Engineer: The target is alkylmercury lyase from Mycobacteriales.

Target sequence: MSTDSIPADVFATIAPADRDRALLRAALRLLAHGAPVTVTELAAAAGVDAGDLEETPIGADIEYDEQGRVLGWGLTLNPTPHRFTVAGHQLYTWCAPDTLVFPAVIGASAHVESECPVTVSAVRLTVDPVTGVTDLQPAAAMVG

Starting minibinder sequence: MNYYLFVWRMGDQYLAVVFDSETKNIVDMRLVKKEELEKVKKEYGIENKPIIELTGESMAEVYFIFR

A model of the two together, with the target as the first chain:
């Protein structure tokens, strides 16, 4: 995160805790493999104790299966209208804007098939973490 | 309300996020062309503030925390 042009009080407000950043990055990257993620795997990948998940406010919405494995945290194995295919695995996102921002964290391009929230018409696009949105169909569609 | 415009450059487009630092909420999120950024600032009355550019990872973190 570049802070050169950000007022100091705004930067303090938006800067995430190192633990939360590590957890988010690890969760999205592990889920992108297309399978449930154990709490032990997530904690190890993030470099934190498993108990830290329970204590972080951003973890309150994590989706779990019956075995206590992580199924979703923004990026999810549970079906939603927002299909998100990354590294050959079809997943879903909770919201349409997730599809735009998650590829940058995962470090891989994604194919998206979603619905316009106004018209419910199908929207397709590719999101690259460096070059952005391509192949938007229909070309005038809105994402968000 | 105290609005700031964050952007992440995605090729020839920008993901534009309007953040209210008083309420700590995202109030708008759009994918727009560069020439539309001043229109967004005008809608929120922040023509005299700088546009704050974030990396994609930083934008995702802001979005996830304040969504």

Analyst: All structures and binding outcomes here are computed predictions, not measurements.

Engineer: Binder Y63, in helix 2, touches target P97, D98 and V101 and hydrogen-bonds to D98. Does Y63F improve predicted binding over the starting design, our first parent?

Analyst: No, predicted binding is on a par, so the parent stays. Phenylalanine keeps target P97 and V101 but lacks the hydroxyl that bonds to D98. That bond seems dispensable here, though new contacts elsewhere may compensate.

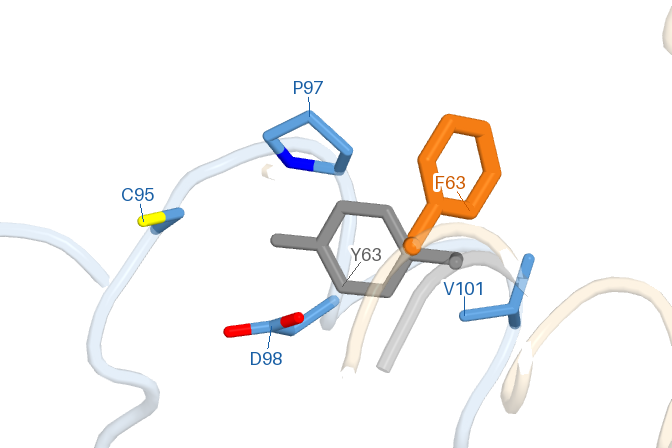
Y63F near target P97, D98 and V101, with the old side chain gray, the new one orange and target residues blue. Dashes in these pictures mark polar contacts in a single prediction; the discussion ignores those that don't recur across predictions.

Engineer: Binder loop residue G11 makes a backbone hydrogen bond with target T131. In helix 2, E61 touches target P16 and forms a salt bridge with R21, while F66 lies against target I14. Do G11H, E61G and F66Y together gain affinity?

Analyst: No, they reduce predicted affinity. H11 touches target T131 without the backbone bond, G61 loses the salt bridge, and Y66 adds a hydrogen bond to the target I14 backbone. Glycine also tends to destabilize helices, so E61G is a plausible culprit, but it isn't isolated.

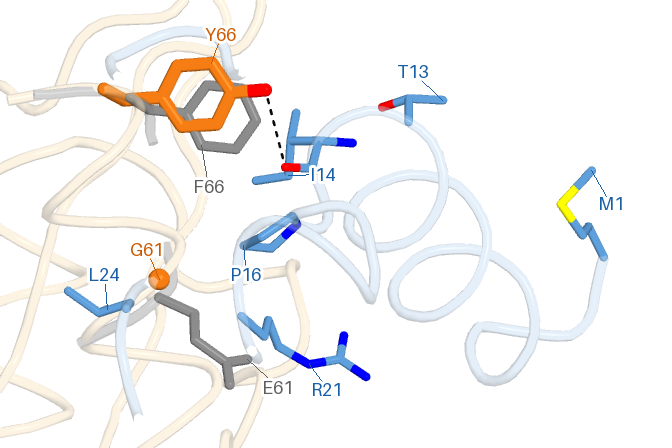
E61G and F66Y near target I14, P16, R21 and L24.

Engineer: Binder S58, in helix 2, has no consistent partner on the target. What's the likely effect of S58Q?

Analyst: Likely no real change in predicted binding. The longer glutamine reaches target F11, as do binder L54 and V62, but these contacts bring no clear benefit in this parent, which we keep.

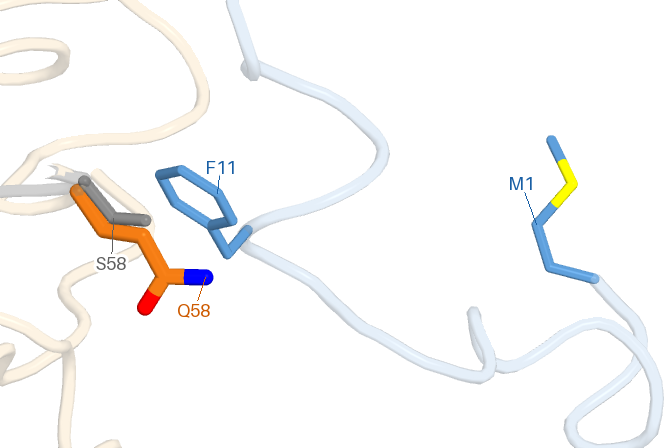
S58Q beside target F11.

Engineer: Binder F64, in helix 2, sits against target L24, W73 and F102. Does F64H weaken or strengthen binding?

Analyst: It weakens predicted binding greatly. The binder shifts, and histidine leaves those residues to touch target A15 and P16 and hydrogen-bond to the I14 backbone. A polar ring probably suits that hydrophobic pocket poorly.

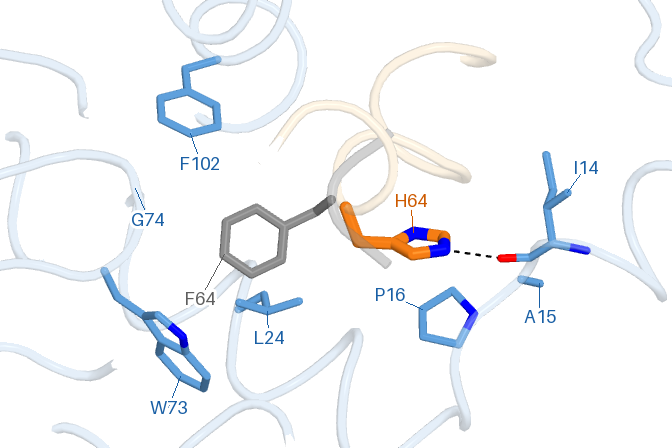
F64H with target I14, P16, L24, W73 and F102.

Engineer: Binder V62, also in helix 2, touches target I14. Does V62L bind better than the parent?

Analyst: No, the prediction is about level. Leucine contacts target F11 instead, apparently trading one hydrophobic partner for another. The parent keeps valine.

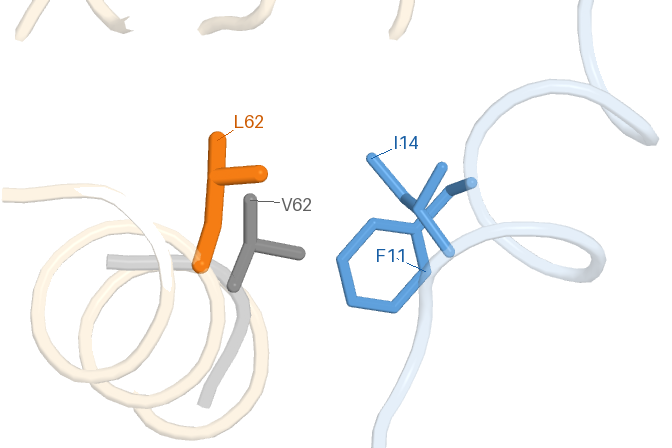
V62L between target F11 and I14.

Engineer: Binder M10, in strand 1, touches target G132. Binder F64 occupies the target's L24, W73 and F102 pocket, and binder I65 meets target P16. Is M10L with F64M and I65F a gain in affinity?

Analyst: Yes, predicted affinity improves, and this mutant becomes the parent. L10 keeps target G132, M64 keeps W73 and F102, and F65 spreads over target P16, D20, L24 and I58. The broad ring may bury more surface while methionine keeps the pocket nonpolar, though no single replacement can take the credit.

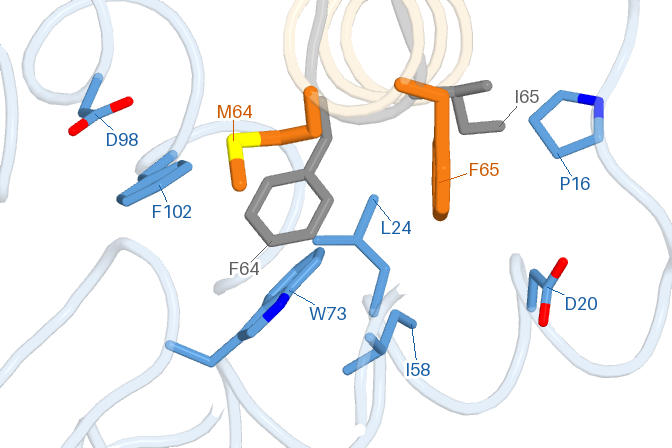
F64M and I65F among target P16, D20, L24, I58, W73 and F102.

Engineer: Binder A60, in helix 2, rests on target V101. What should we expect from A60D?

Analyst: A loss in binding is expected. Aspartate pairs with target R25, but the binder moves and its E57 loses its own salt bridge to that arginine. A larger, charged side chain probably cannot sit where alanine does.

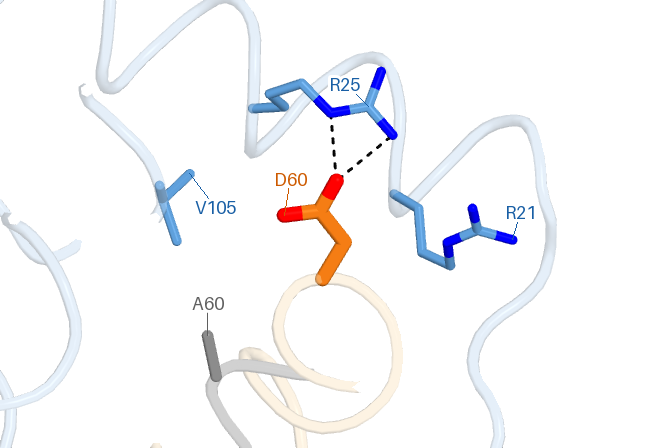
A60D near target R21, R25 and V105, with the old binder laid onto the new pose.

Engineer: Binder L31, in strand 3, touches target V133, loop residue K49 has no regular partner, and F66 meets target I14. Do L31W, K49S and F66I weaken or strengthen binding?

Analyst: They weaken it sharply in the prediction. W31 adds target L100, S49 stays out of contact, and I66 still touches target I14. Binder F6 and I52 lose target V10, but the contacts don't readily explain so large a drop or single out a cause.

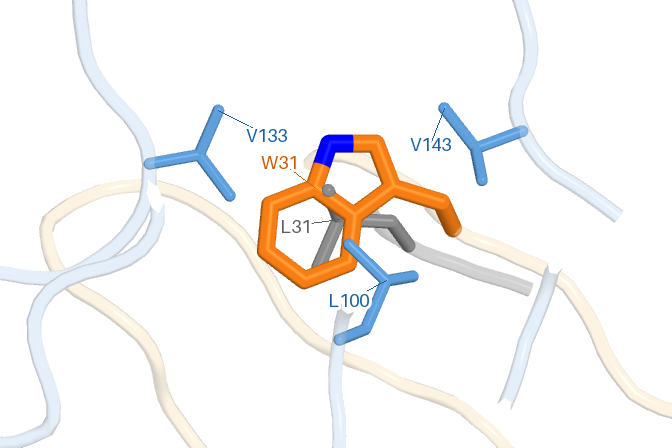
L31W near target L100, V133 and V143.

Engineer: Binder L54, in strand 4, now touches target F11. Does L54V improve on the parent?

Analyst: No, computed binding is much the same. The shorter valine no longer reaches target F11, which suggests that contact contributes little. The parent keeps leucine.

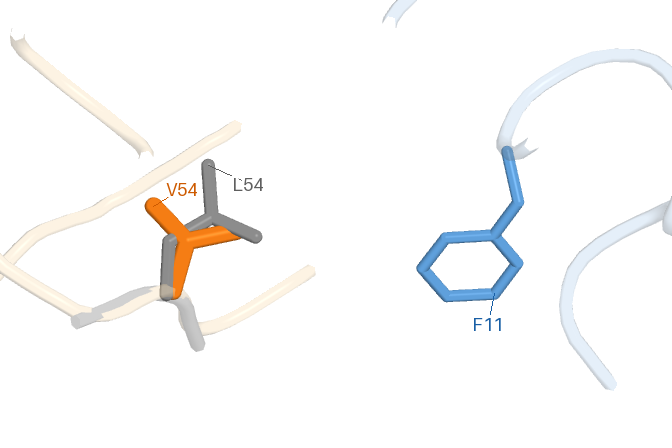
L54V near target F11.

Engineer: Binder A60 meets target V101, and binder E61 touches target P16 and pairs with R21. Do A60I and E61V raise affinity?

Analyst: No, predicted affinity falls steeply. The binder repositions, with I60 against target L24 and V105, and V61 against I14 and P16. Crowding at 60 and the lost salt bridge could both matter, and both new side chains branch near the backbone, which helices disfavor.

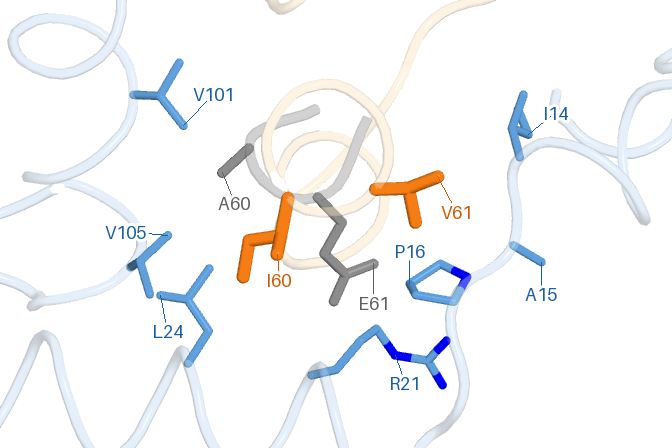
A60I and E61V among target I14, P16, R21, L24, V101 and V105.

Engineer: Binder loop residue N48 makes no lasting contact, A60 touches target V101, and F65 covers target P16, D20, L24 and I58. What's the likely effect of N48E, A60V and F65I?

Analyst: Binding is predicted to weaken. E48 finds no partner, V60 adds target V105, and I65 contacts only target I14, A15 and P16. Enlarging position 60 again coincides with a shifted pose, though losing the ring at 65 may also cost.

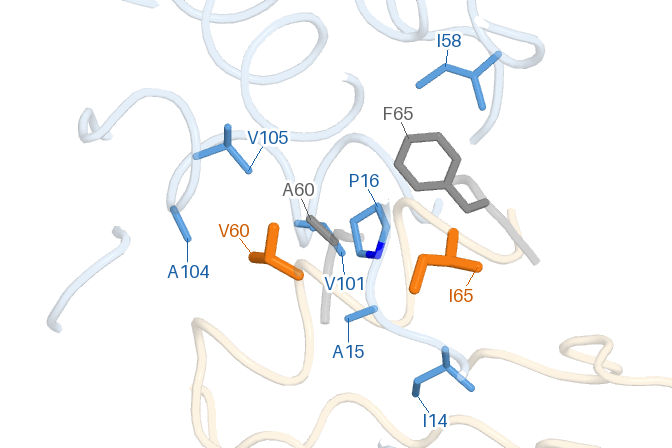
A60V and F65I near target I14, A15, P16, V101 and V105.

Engineer: Binder K24, in strand 3, has no steady partner in this parent, and F66 touches target I14. Do K24R and F66Y weaken or strengthen binding?

Analyst: They strengthen predicted binding, and both carry forward into the new parent. R24 only grazes target T13 and I14, while Y66 keeps the I14 contact and hydrogen-bonds to its backbone. That bond is a plausible contributor, though not isolated. It also forms in the mutant with G11H and E61G, so the predicted loss there probably comes from those replacements.

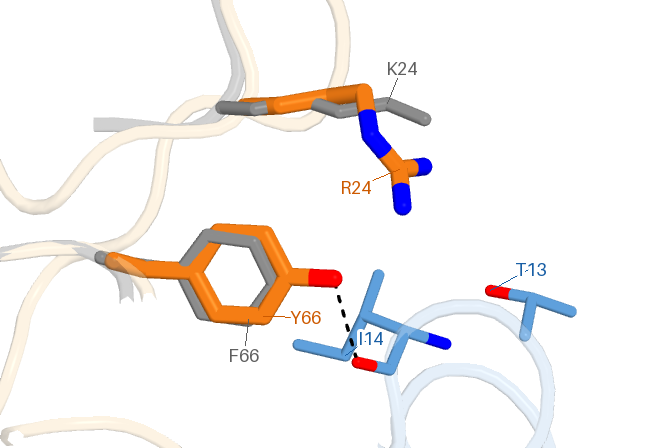
K24R and F66Y beside target T13 and I14.

Engineer: Binder F65 spans target P16, D20, L24 and I58. Does F65V bind better than the parent?

Analyst: No, predicted binding declines. Valine retains only target P16. Because this replacement comes alone, it supports the idea that the patch needs a large side chain to cover it.

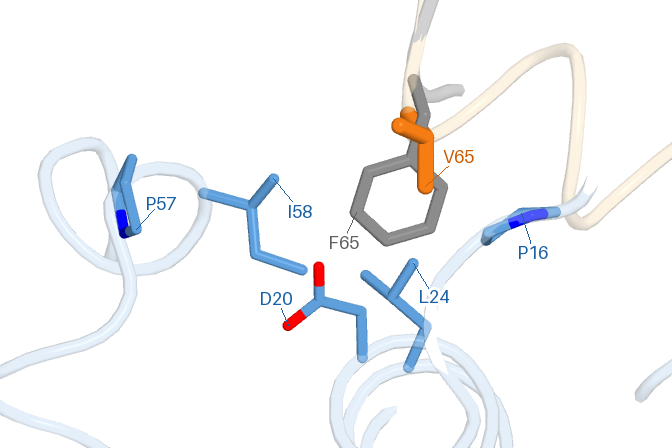
F65V with target P16, D20, L24, P57 and I58.

Engineer: In the current parent, binder S58 touches target F11. Is S58Q a gain in affinity here?

Analyst: Yes, predicted affinity improves, giving us a new parent. Glutamine also touches target F11 and may cover more of its ring. The contacts don't explain why it helps now but is neutral in the starting design, so the surrounding sequence presumably matters.

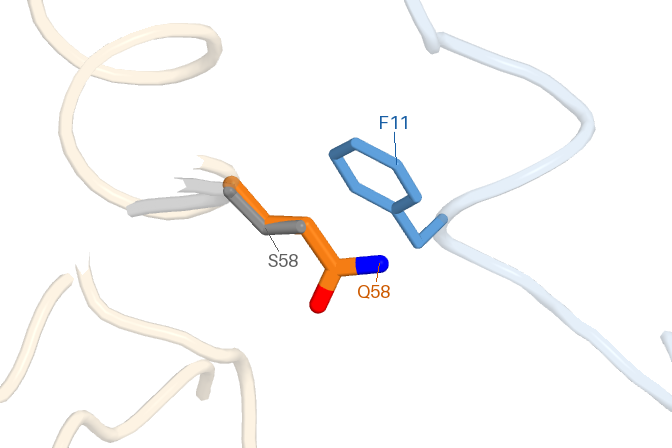
S58Q next to target F11.

Engineer: Binder M59, in helix 2, brushes target V101, and the terminal R67 forms a salt bridge with target D98. What do M59R and R67K do?

Analyst: They cause a large loss in modelled binding. Neither new residue holds a target contact, the pose changes, and binder A60 leaves target V101. Lysine keeps the charge but may lack arginine's reach and bonding geometry, or a charge at 59 may be unwelcome near V101.

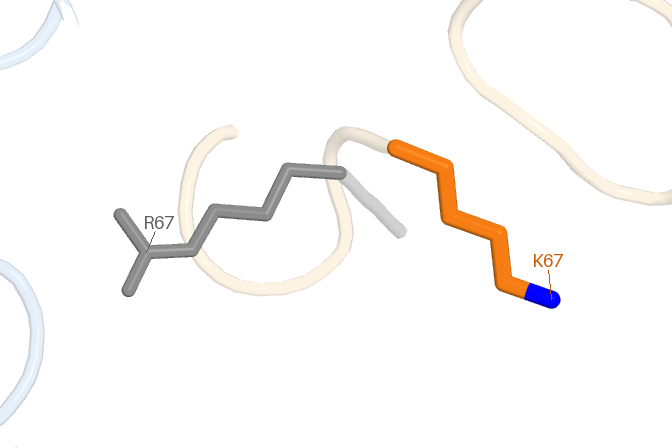
R67K with the old binder laid onto the new pose and no target residue near enough to draw.

Engineer: Binder E57, in helix 2, forms a salt bridge with target R25. Does E57W weaken or strengthen binding?

Analyst: Predicted binding is much weaker. Tryptophan lies against target R25 and V105 and hydrogen-bonds to the A104 backbone. These added contacts apparently cannot replace the charge pairing.

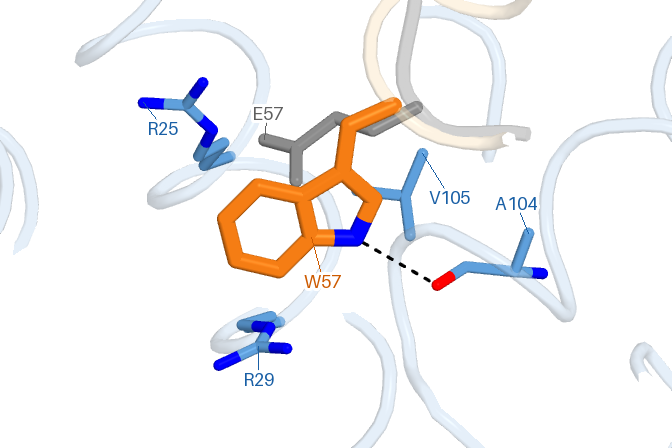
E57W near target R25, A104 and V105.

Engineer: Binder L54 touches target F11, E57 pairs with target R25, and Y66 contacts target I14 and bonds to its backbone. Do L54M, E57Y and Y66E improve binding?

Analyst: No, predicted binding drops heavily. M54 and E66 only skim target I14, and Y57 touches target V105 and swaps the R25 salt bridge for a hydrogen bond. That echoes E57W, but losing the ring and backbone bond at 66 could matter too.

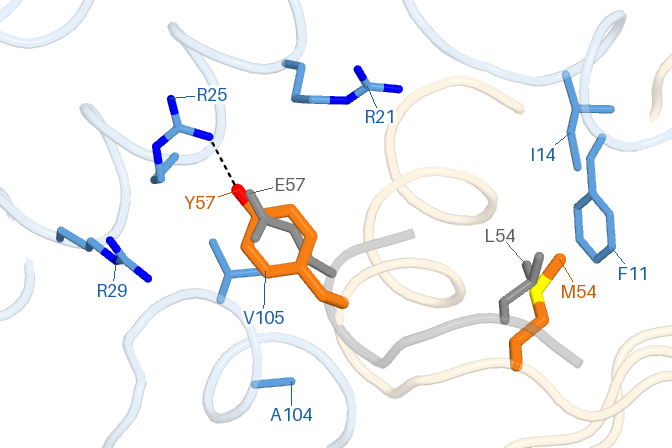
L54M and E57Y near target F11, I14, R25 and V105.

Engineer: Binder W8, in strand 1, rests against target V101 and A104. Does W8V increase affinity?

Analyst: No, it lowers modelled affinity. Valine makes no reliable target contact, and binder Y63 also loses target V101. Tryptophan's bulk probably bridges the gap from the sheet to this target helix.

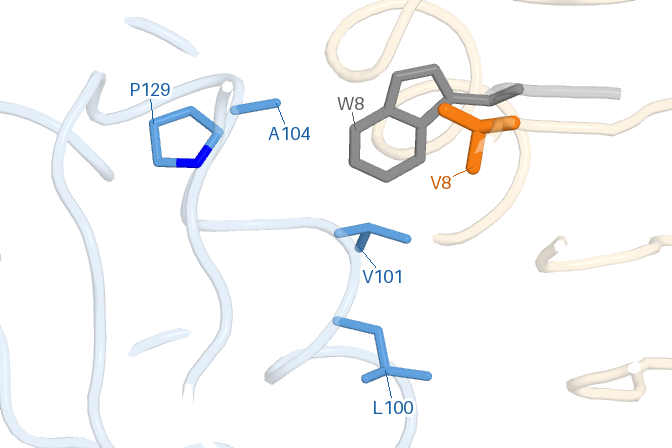
W8V near target L100, V101, A104 and P129.

Engineer: Binder F6, in strand 1, touches target V10 and I14, while G56, in helix 2, is just within reach of target A104. What's the likely effect of F6L with G56P?

Analyst: A large loss in binding is predicted. Binder P56 meets target A104, but L6 hardly reaches target V10 and I14, and binder M64 loses target W73. The smaller side chain may leave a gap, or rigid proline may distort the local backbone.

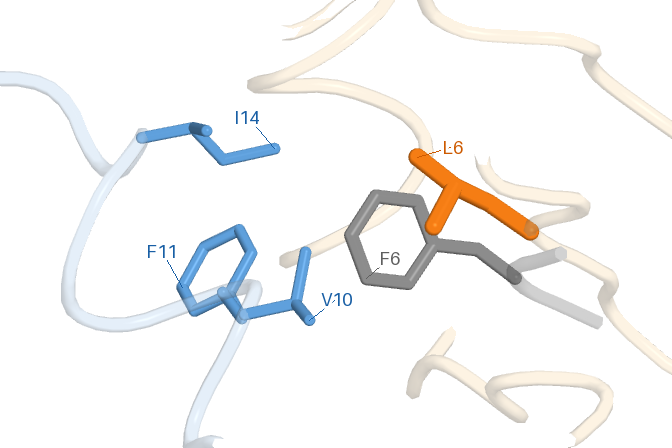
F6L near target V10, F11 and I14.

Engineer: Which design comes out best overall?

Analyst: The parent carrying M10L, K24R, S58Q, F64M, I65F and F66Y. Its predicted binding is far better than the starting design's, and the modelled interface is confident.

Final sequence: MNYYLFVWRLGDQYLAVVFDSETRNIVDMRLVKKEELEKVKKEYGIENKPIIELTGEQMAEVYMFYR

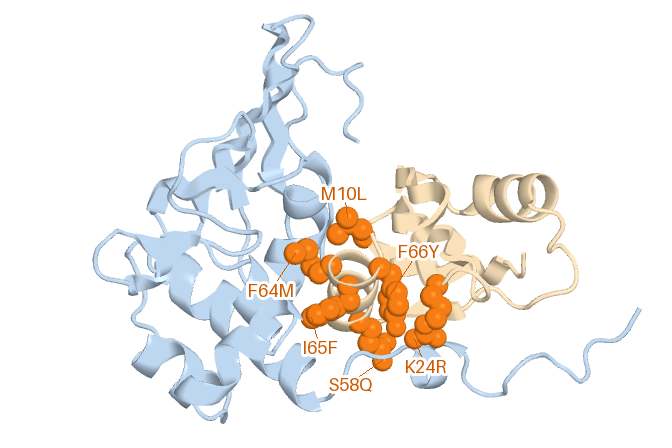
The whole final complex, with the target pale blue, the binder pale orange and side chains that differ from the start as orange spheres.

Engineer: What does this target want from a binder?

Analyst: The predictions favor a largely hydrophobic face on binder helix 2, supported by the sheet. They favor a nonpolar residue at binder 64 for target L24, W73 and F102, a large ring at 65 over target P16, L24 and I58, and tryptophan at 8 against target V101 and A104. Alanine suits 60, since every larger residue tried accompanies a shifted pose and weaker predicted binding. Glutamine at 58 helps beside target F11, depending on context.

The best design also pairs binder E57 with target R25, E61 with R21 and R67 with D98, and sets binder F6 and Y66 against target I14. Of these, only E57 is tested alone, so the others are less certain. Binder 54, 62 and 63 tolerate the conservative replacements tried. The predictions argue against histidine at 64, shrinking 8 or 65, enlarging 60, and giving up the salt bridge at 57 for an aromatic ring.